Client: How does a small protein grip a surface where greasy side chains lie beside charged ones? My target is ribonuclease HII from Synechocystis sp.

Target sequence: MAGVDEVGRGALFGPVVAAAVLVPIEAINQLQALGVKDSKQLSPQHRSQLAQALPDYVHSYGISFADVPTINRVNIRQASLLAMERAVQKLPVMPAWVLVDGRDTLPHIAMAQMAVTGGDRKSLLISAASILAKVWRDTLITRLAERFPGYDLASNKGYGTAKHRQGLRQYGATPLHRPLFCRKIIENPD

Starting 65-residue minibinder: RRFDFFDFFFFSDLSFNEQISFFELFIERWLDYLDENGGSGISFEDFADRNFDDIYDYFKRRRRR

In silico complex, binder last:
Amino acid sequence: MAGVDEVGRGALFGPVVAAAVLVPIEAINQLQALGVKDSKQLSPQHRSQLAQALPDYVHSYGISFADVPTINRVNIRQASLLAMERAVQKLPVMPAWVLVDGRDTLPHIAMAQMAVTGGDRKSLLISAASILAKVWRDTLITRLAERFPGYDLASNKGYGTAKHRQGLRQYGATPLHRPLFCRKIIENPD
Amino acid sequence: RRFDFFDFFFFSDLSFNEQISFFELFIERWLDYLDENGGSGISFEDFADRNFDDIYDYFKRRRRR
Repeated sequence: MAGVDEVGRGALFGPVVAAAVLVPIEAINQLQALGVKDSKQLSPQHRSQLAQALPDYVHSYGISFADVPTINRVNIRQASLLAMERAVQKLPVMPAWVLVDGRDTLPHIAMAQMAVTGGDRKSLLISAASILAKVWRDTLITRLAERFPGYDLASNKGYGTAKHRQGLRQYGATPLHRPLFCRKIIENPD
Repeated sequence: RRFDFFDFFFFSDLSFNEQISFFELFIERWLDYLDENGGSGISFEDFADRNFDDIYDYFKRRRRR
């Protein structure tokens, strides 16, 4: 059985990242004992510790993404679905069932699926996928922040905080900023 | 082209941290290219595909170290 989630859908900067995790049904309860829960309720340190441990507890996992040009070409909803599809397709074994966070199933995946609204808090599988995707994306954005110091990216992880919006008004968009997400901020300065 | 960046990333057996490093390396090389060429119109995807072999060879040497 696999769980899938994406991270970064609402960000102004960087890719959408998705993770899929494959866990035998008899092992799912071990995720709770490890401390897996809603990734947004974990401290950054605890979330990072779980992301380092999870690859040794799950049967397998897949990480994939949709980059900024893809988000612009299709839209954020389709880019999110694409990232999740790519993450599932990276699994070495085809799961019997895929639990997908959100309202939509994955259109190019043939196996049985269930869309789970609020799945990060309802499914340990989706929670584990969310943790992997969150830590992966946050680590990437934090490293990239050194190249773009005016946007407070190490703190906001690409999301539209006041400091990020201020940086956009002062310096404009970078090649890794999502232009359609940033347009109103740049065109309508405070 | 011999390898596509998405094909390699999609089918590779890179570890969790290696995947982050691999993606970051291609982004940094693309950003360096844009800086050197006055922010040319080349997309990340086109840049990654054109430069895949050279950047991947560099990554392989560091991975085996």

Consultant: It has to bury the greasy groups while leaving the charges with water or a partner. This binder lays its second helix across the site, with its first helix alongside. All structures and binding effects here are predictions from modelled interfaces, not measurements.

Client: Does the F16M and L34Q variant gain or lose affinity against the starting design?

Consultant: It loses a great deal of predicted affinity. The binder's Phe16 nestles among the target's Ala51, Tyr61, Leu132, Val135 and Trp136. Methionine keeps the backbone hydrogen bond to Tyr61 but packs only against Ile63 and Trp136, suggesting that a flexible chain fills this pocket less well than a ring. The binder's Gln34 also largely gives up leucine's contact with target Pro175, so either substitution could be responsible.

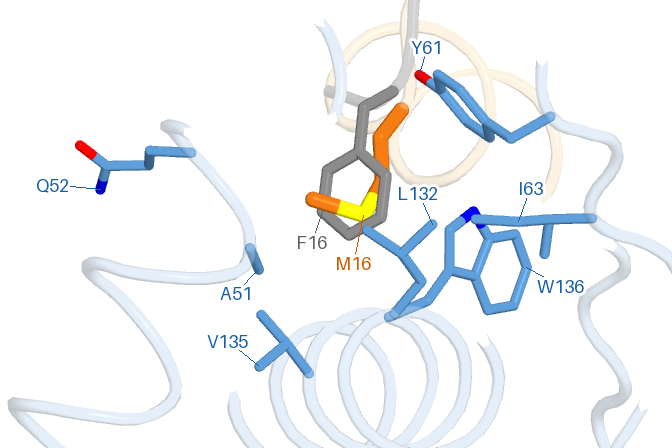
F16M near target Tyr61, Ile63 and Trp136, with the old side chain gray, the new one orange and target residues blue. Throughout, dashed lines are the polar contacts of just the one model drawn; a bond that most other predictions lack is treated as absent in the text.

Client: What would you expect from S21D with E24A?

Consultant: Expect roughly unchanged binding. Alanine loses Glu24's salt bridge to target Arg143, but the binder's Asp21 forms one where serine had a hydrogen bond, and its Glu28 switches from target Arg147 to Arg143. Neighbouring acids seem able to cover for one another.

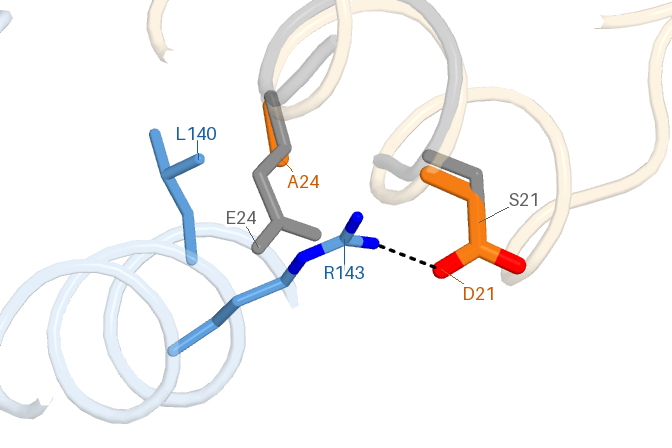
E24A and S21D with target Leu140 and Arg143.

Client: Describe how the variant with F9Y and D35G binds.

Consultant: It is predicted to bind much as the starting design does. Tyrosine loses Phe9's packing against target Phe65 and Trp136 and its backbone hydrogen bond to Lys90, while glycine loses the salt bridge to target Arg147. The contacts don't explain why this costs so little.

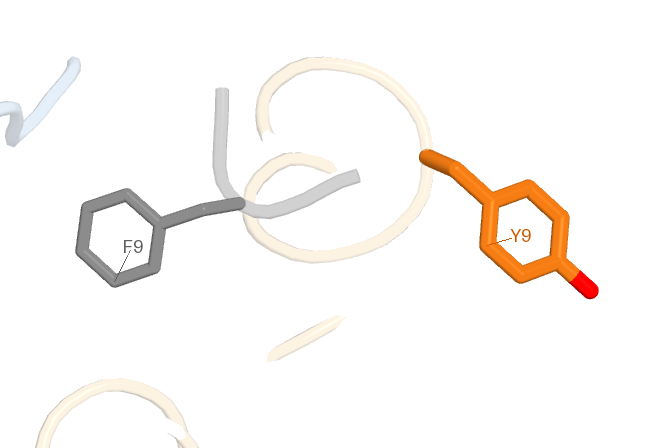
F9Y, with the old binder laid onto the new pose and no target residue close enough to draw.

Client: How would F23L with I27Q change the interaction?

Consultant: It would weaken it severely, by prediction, leaving no reliable bound arrangement. In the starting design, Phe23 rests on target Phe65, Trp136 and Leu140, and Ile27 on target Leu144 and Leu176. Shrinking one and making the other polar plausibly undermines the hydrophobic centre of the interface.

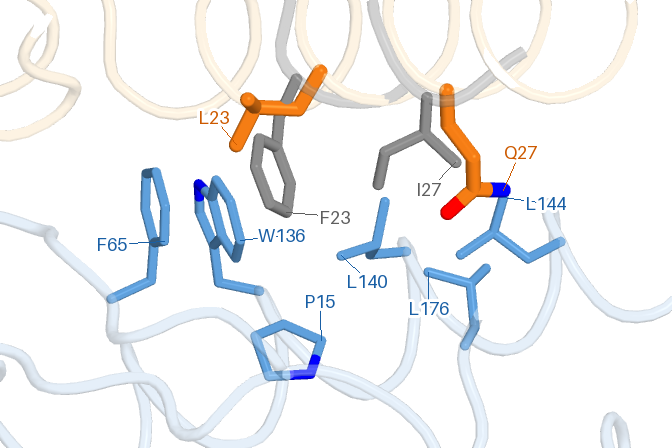
F23L and I27Q laid onto the earlier pose, near target Phe65, Trp136, Leu140, Leu144 and Leu176.

Client: Briefly, what is the expected effect of F9Y with I20M?

Consultant: It is expected to diminish binding greatly, and the binder finds no convincing placement. Since F9Y was tolerated alongside D35G, suspicion falls on methionine. The binder's Ile20 sits against target Trp136, Thr139, Leu140 and Arg143, where a compact, branched side chain may fit better than a long one.

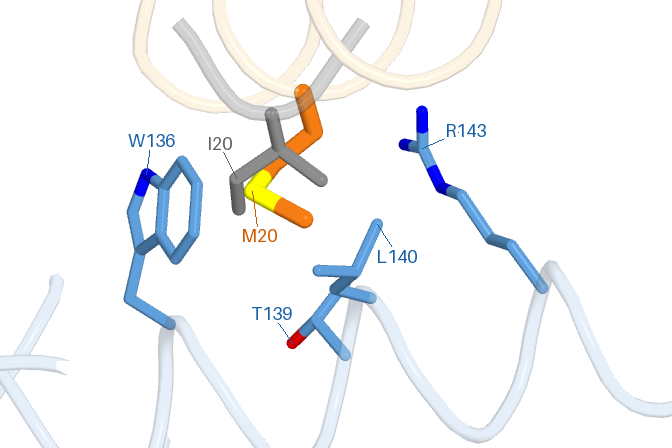
I20M with target Trp136, Thr139, Leu140 and Arg143.

Client: Does S43T with E45R gain or lose affinity?

Consultant: It gains predicted affinity and becomes the current lead, so both substitutions carry forward. The binder's loop position 43 makes no lasting target contact as serine or threonine. Its Glu45, in the third helix, made none either, and Arg45 lies near target Arg86, which should be repulsive. These contacts don't account for the gain.

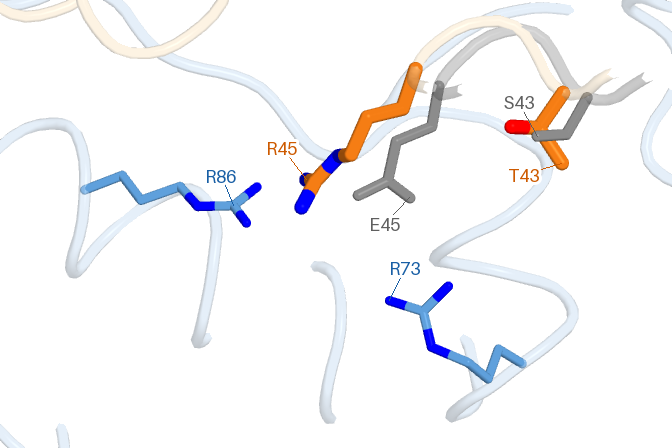
E45R and S43T with target Arg73 and Arg86.

Client: What should I expect if the current lead receives F9N and N17D?

Consultant: Expect weaker binding, likely. The binder's position 17 hydrogen-bonds to target Gln52 either way. Asn9, however, only grazes target Lys90, giving up the ring's packing on Phe65 and Trp136, and the binder's Phe10 leaves target Gln89. Tyrosine lost that packing too without evident cost, so the smaller side chain or the new charge at 17 may matter instead.

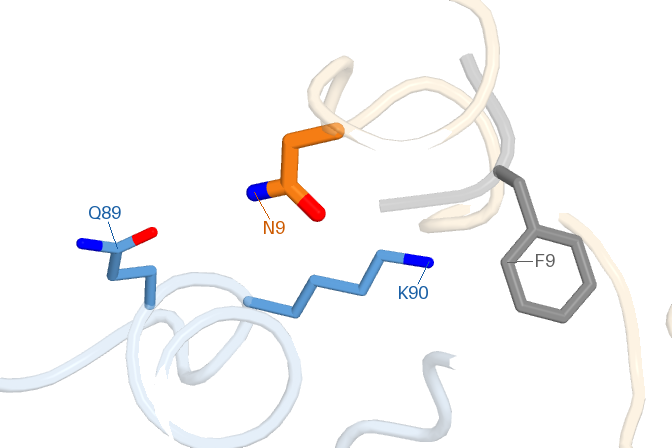
F9N near target Gln89 and Lys90, with the old binder laid onto the new pose.

Client: How does the variant with E28D and F44N compare with the current lead?

Consultant: It binds far more weakly in the prediction. The binder's Asp28 keeps the salt bridge to target Arg147 and adds a backbone hydrogen bond, while Asn44 hydrogen-bonds to target Asp67, which phenylalanine only brushed. Elsewhere, binder Phe9 loses its bond to target Lys90, and Phe16 its contact with target Ala51. Perhaps the shorter acid shifts the helix, or Phe44 supports the binder's own fold.

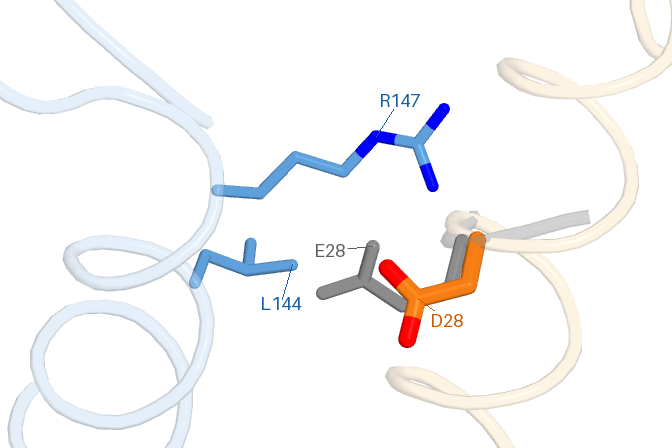
E28D with target Leu144 and Arg147.

Client: How would S15T with F44L change things?

Consultant: They would weaken the modelled interaction. The binder's loop residue 15 skims target Tyr61 before and after, and Leu44 loses the faint contact with target Asp67. In the first helix, Asp7 gains a salt bridge to target Arg86, but Phe9 and Phe10 slip off target Phe65 and Gln89, respectively. That suggests an indirect effect on how this helix sits.

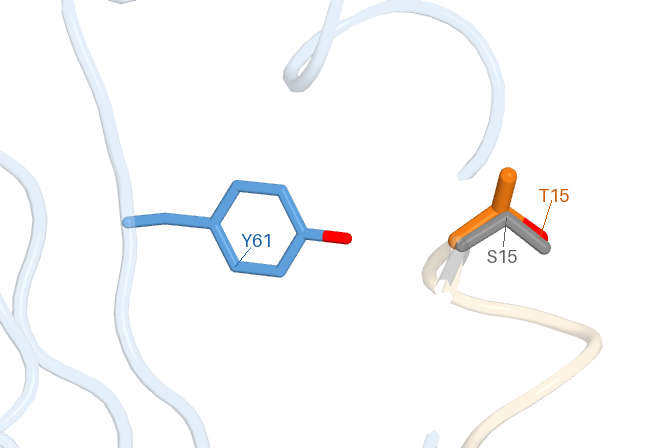
S15T beside target Tyr61.

Client: What is the expected effect of F23M with L31F?

Consultant: They are expected to diminish binding sharply, with no dependable docking. Methionine removes the ring lying on target Phe65, Trp136 and Leu140. Phenylalanine adds bulk where the binder's Leu31 fits against target Arg147, Phe148 and Pro175. Both are hydrophobic, so shape probably matters at one or both positions.

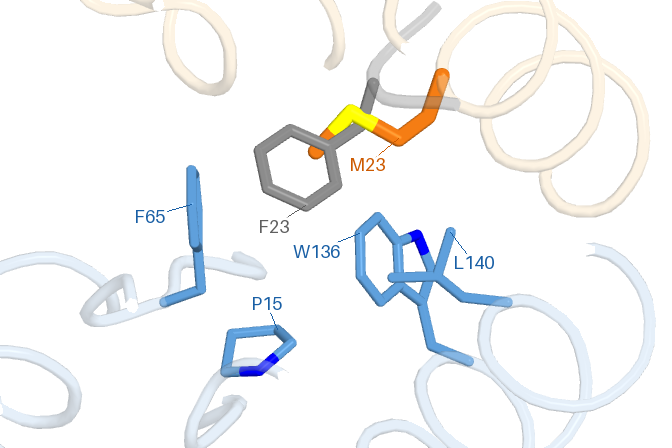
F23M with target Pro15, Phe65, Trp136 and Leu140.

Client: Is affinity gained or lost with F10T and I20E?

Consultant: Much is predicted to be lost. The binder's Thr10 keeps phenylalanine's contact with target Lys90 but not Gln89. Its Glu20 still lies on target Trp136 and Thr139, and trades packing on Leu140 for a hydrogen bond to that residue's backbone. This probably repays little of the cost of stripping water from a carboxylate. Binder Ser21 also loses its bond to target Arg143.

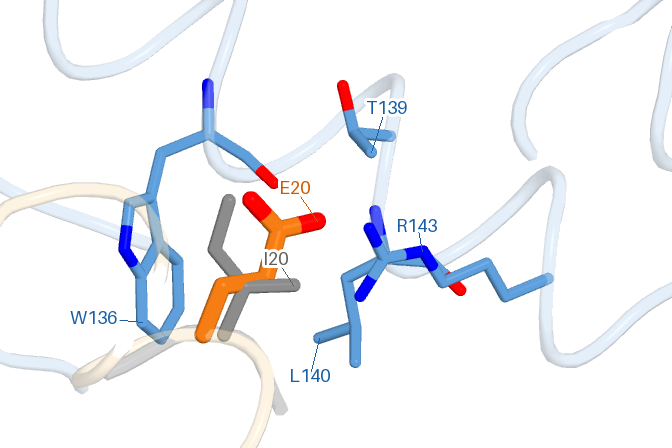
I20E with target Trp136, Thr139, Leu140 and Arg143.

Client: What would you expect from F23W with E28D?

Consultant: Expect much weaker binding, with no trustworthy pose. Tryptophan may be too large for the space Phe23 fills beside target Phe65 and Trp136. But E28D, which shortens the acid paired with target Arg147, also appeared in an earlier weakened variant, so I can't blame the ring alone.

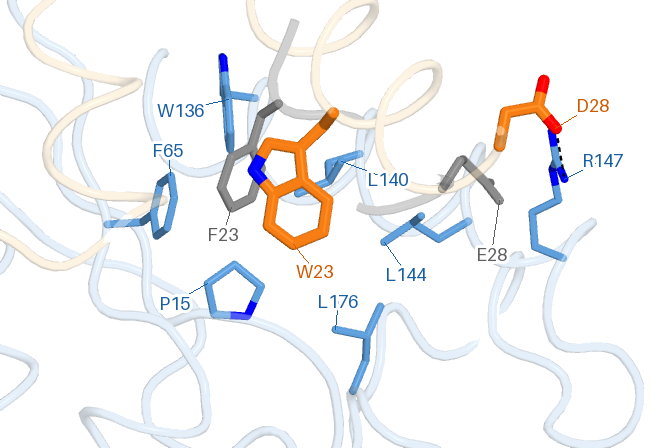
F23W and E28D with target Phe65, Trp136, Leu140 and Arg147.

Client: Describe binding with S21D and L31S.

Consultant: It is predicted to be far weaker than the current lead's, and the complex is too uncertain to read. S21D, facing target Arg143, was tolerated alongside E24A, which points to L31S. Small, polar serine can hardly replace leucine's packing against target Phe148, Pro175 and the hydrocarbon stem of Arg147.

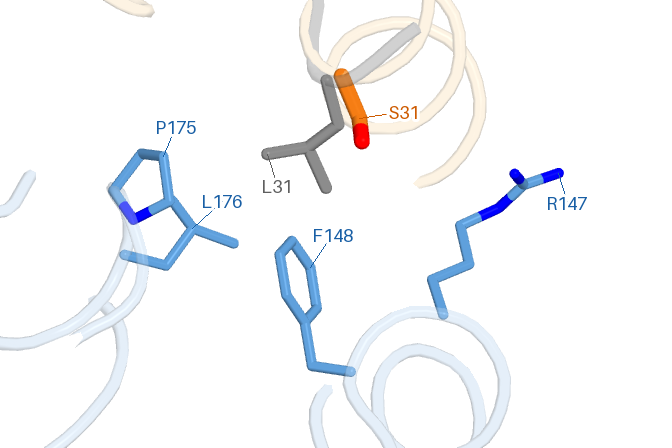
L31S with target Arg147, Phe148, Pro175 and Leu176.

Client: How would F16M with Q19R change the interaction?

Consultant: They would weaken it greatly in the model, which settles on no clear arrangement. Methionine again takes the ring out of the pocket by target Tyr61 and Leu132. Arginine replaces the binder's Gln19, which packs on target Trp136, and brings positive charge toward target Lys90. Either could hurt.

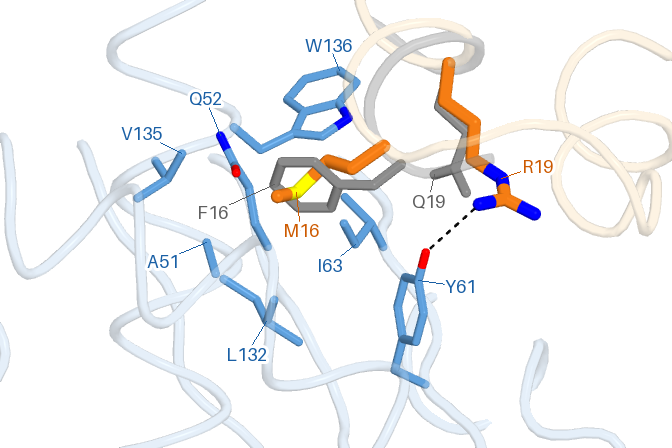
F16M and Q19R with target Tyr61, Leu132, Val135 and Trp136.

Client: What is the expected effect of F16Y with G41D?

Consultant: They are expected to enhance binding, and both stay in the current lead. The binder's Tyr16 keeps most of phenylalanine's contacts, loses target Val135 and adds Pro55 and Ile63. It also hydrogen-bonds to the target backbone at Leu132 and Trp136, so the pocket seems to suit a ring with a polar tip. Nearby, binder Gln19 gains a bond to target Tyr61. The binder's loop residue 41 has no stable target contact before or after, making tyrosine the likelier cause, though it isn't tried alone.

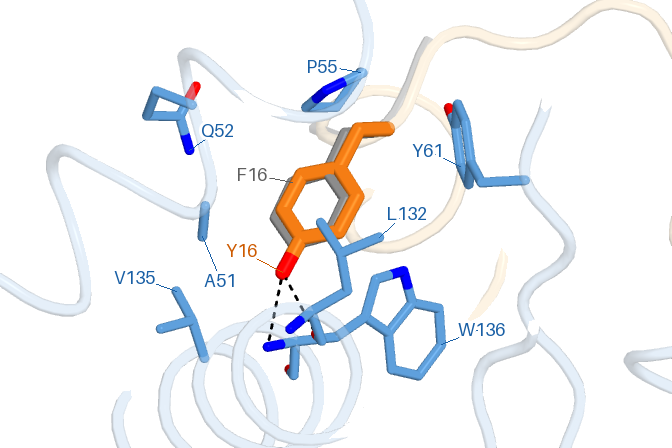
F16Y with target Ala51, Pro55, Tyr61, Leu132 and Trp136.

Client: Does I20R with F44P gain or lose affinity?

Consultant: It loses heavily in predicted affinity. The binder's Arg20 keeps target Trp136 and hydrogen-bonds to Thr139, but abandons Leu140 and puts a charge on a largely greasy patch. Pro44 loses the slight contact with target Asp67 and may distort the binder's third helix. Binder Phe9 and Phe10 also lose contacts, so the damage seems to spread.

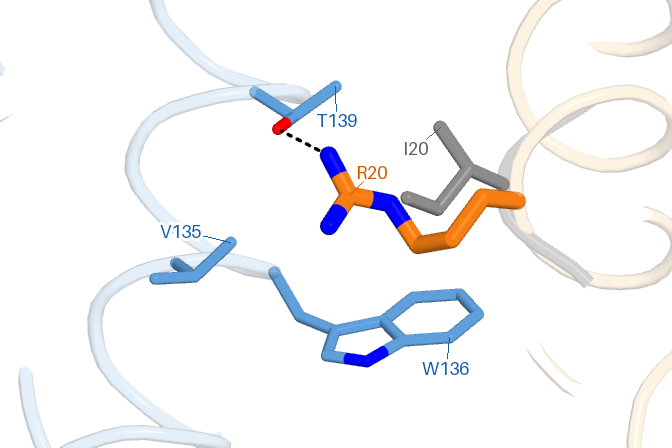
I20R near target Val135, Trp136 and Thr139, with the old binder laid onto the new pose.

Client: Which design comes out best overall?

Consultant: The one carrying F16Y, G41D, S43T and E45R. It has a confidently modelled interface and is predicted to bind better than the starting design.

Final sequence: RRFDFFDFFFFSDLSYNEQISFFELFIERWLDYLDENGGSDITFRDFADRNFDDIYDYFKRRRRR

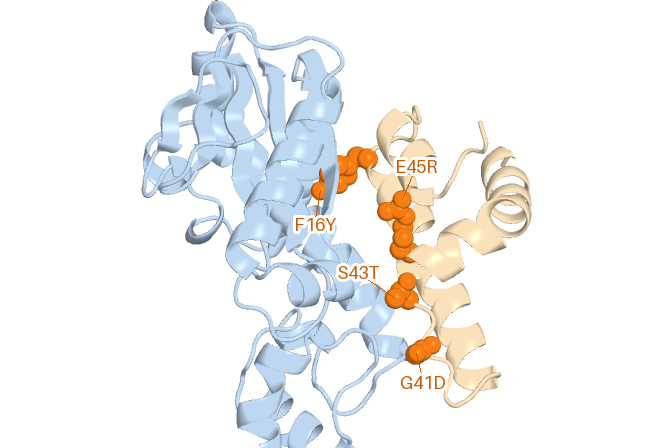
The final complex, with the target pale blue, the binder pale orange and side chains that differ from the start as orange spheres.

Client: What does this target want from a binder?

Consultant: The predictions favor a helix with a closely fitted hydrophobic face. On the binder, that means an aromatic ring at 16, apparently best as tyrosine, in the pocket by target Tyr61 and Leu132. It also means Ile20 and Phe23 around target Trp136 and Leu140, Ile27 against target Leu144 and Leu176, and Leu31 against target Phe148 and Pro175. Acids at binder positions 24, 28, 32 and 35 meet target Arg143 and Arg147, although the bridges from 24 and 35 each appear dispensable.

The predictions disfavor charge or a longer chain at binder position 20, methionine at 16, and resizing 23 or 31. Variants that shorten Glu28 or replace Phe44 also fare poorly, even though Phe44 hardly meets the target. Because substitutions come in pairs, each preference is an inference, but new polar contacts seem a poor exchange for lost hydrophobic fit.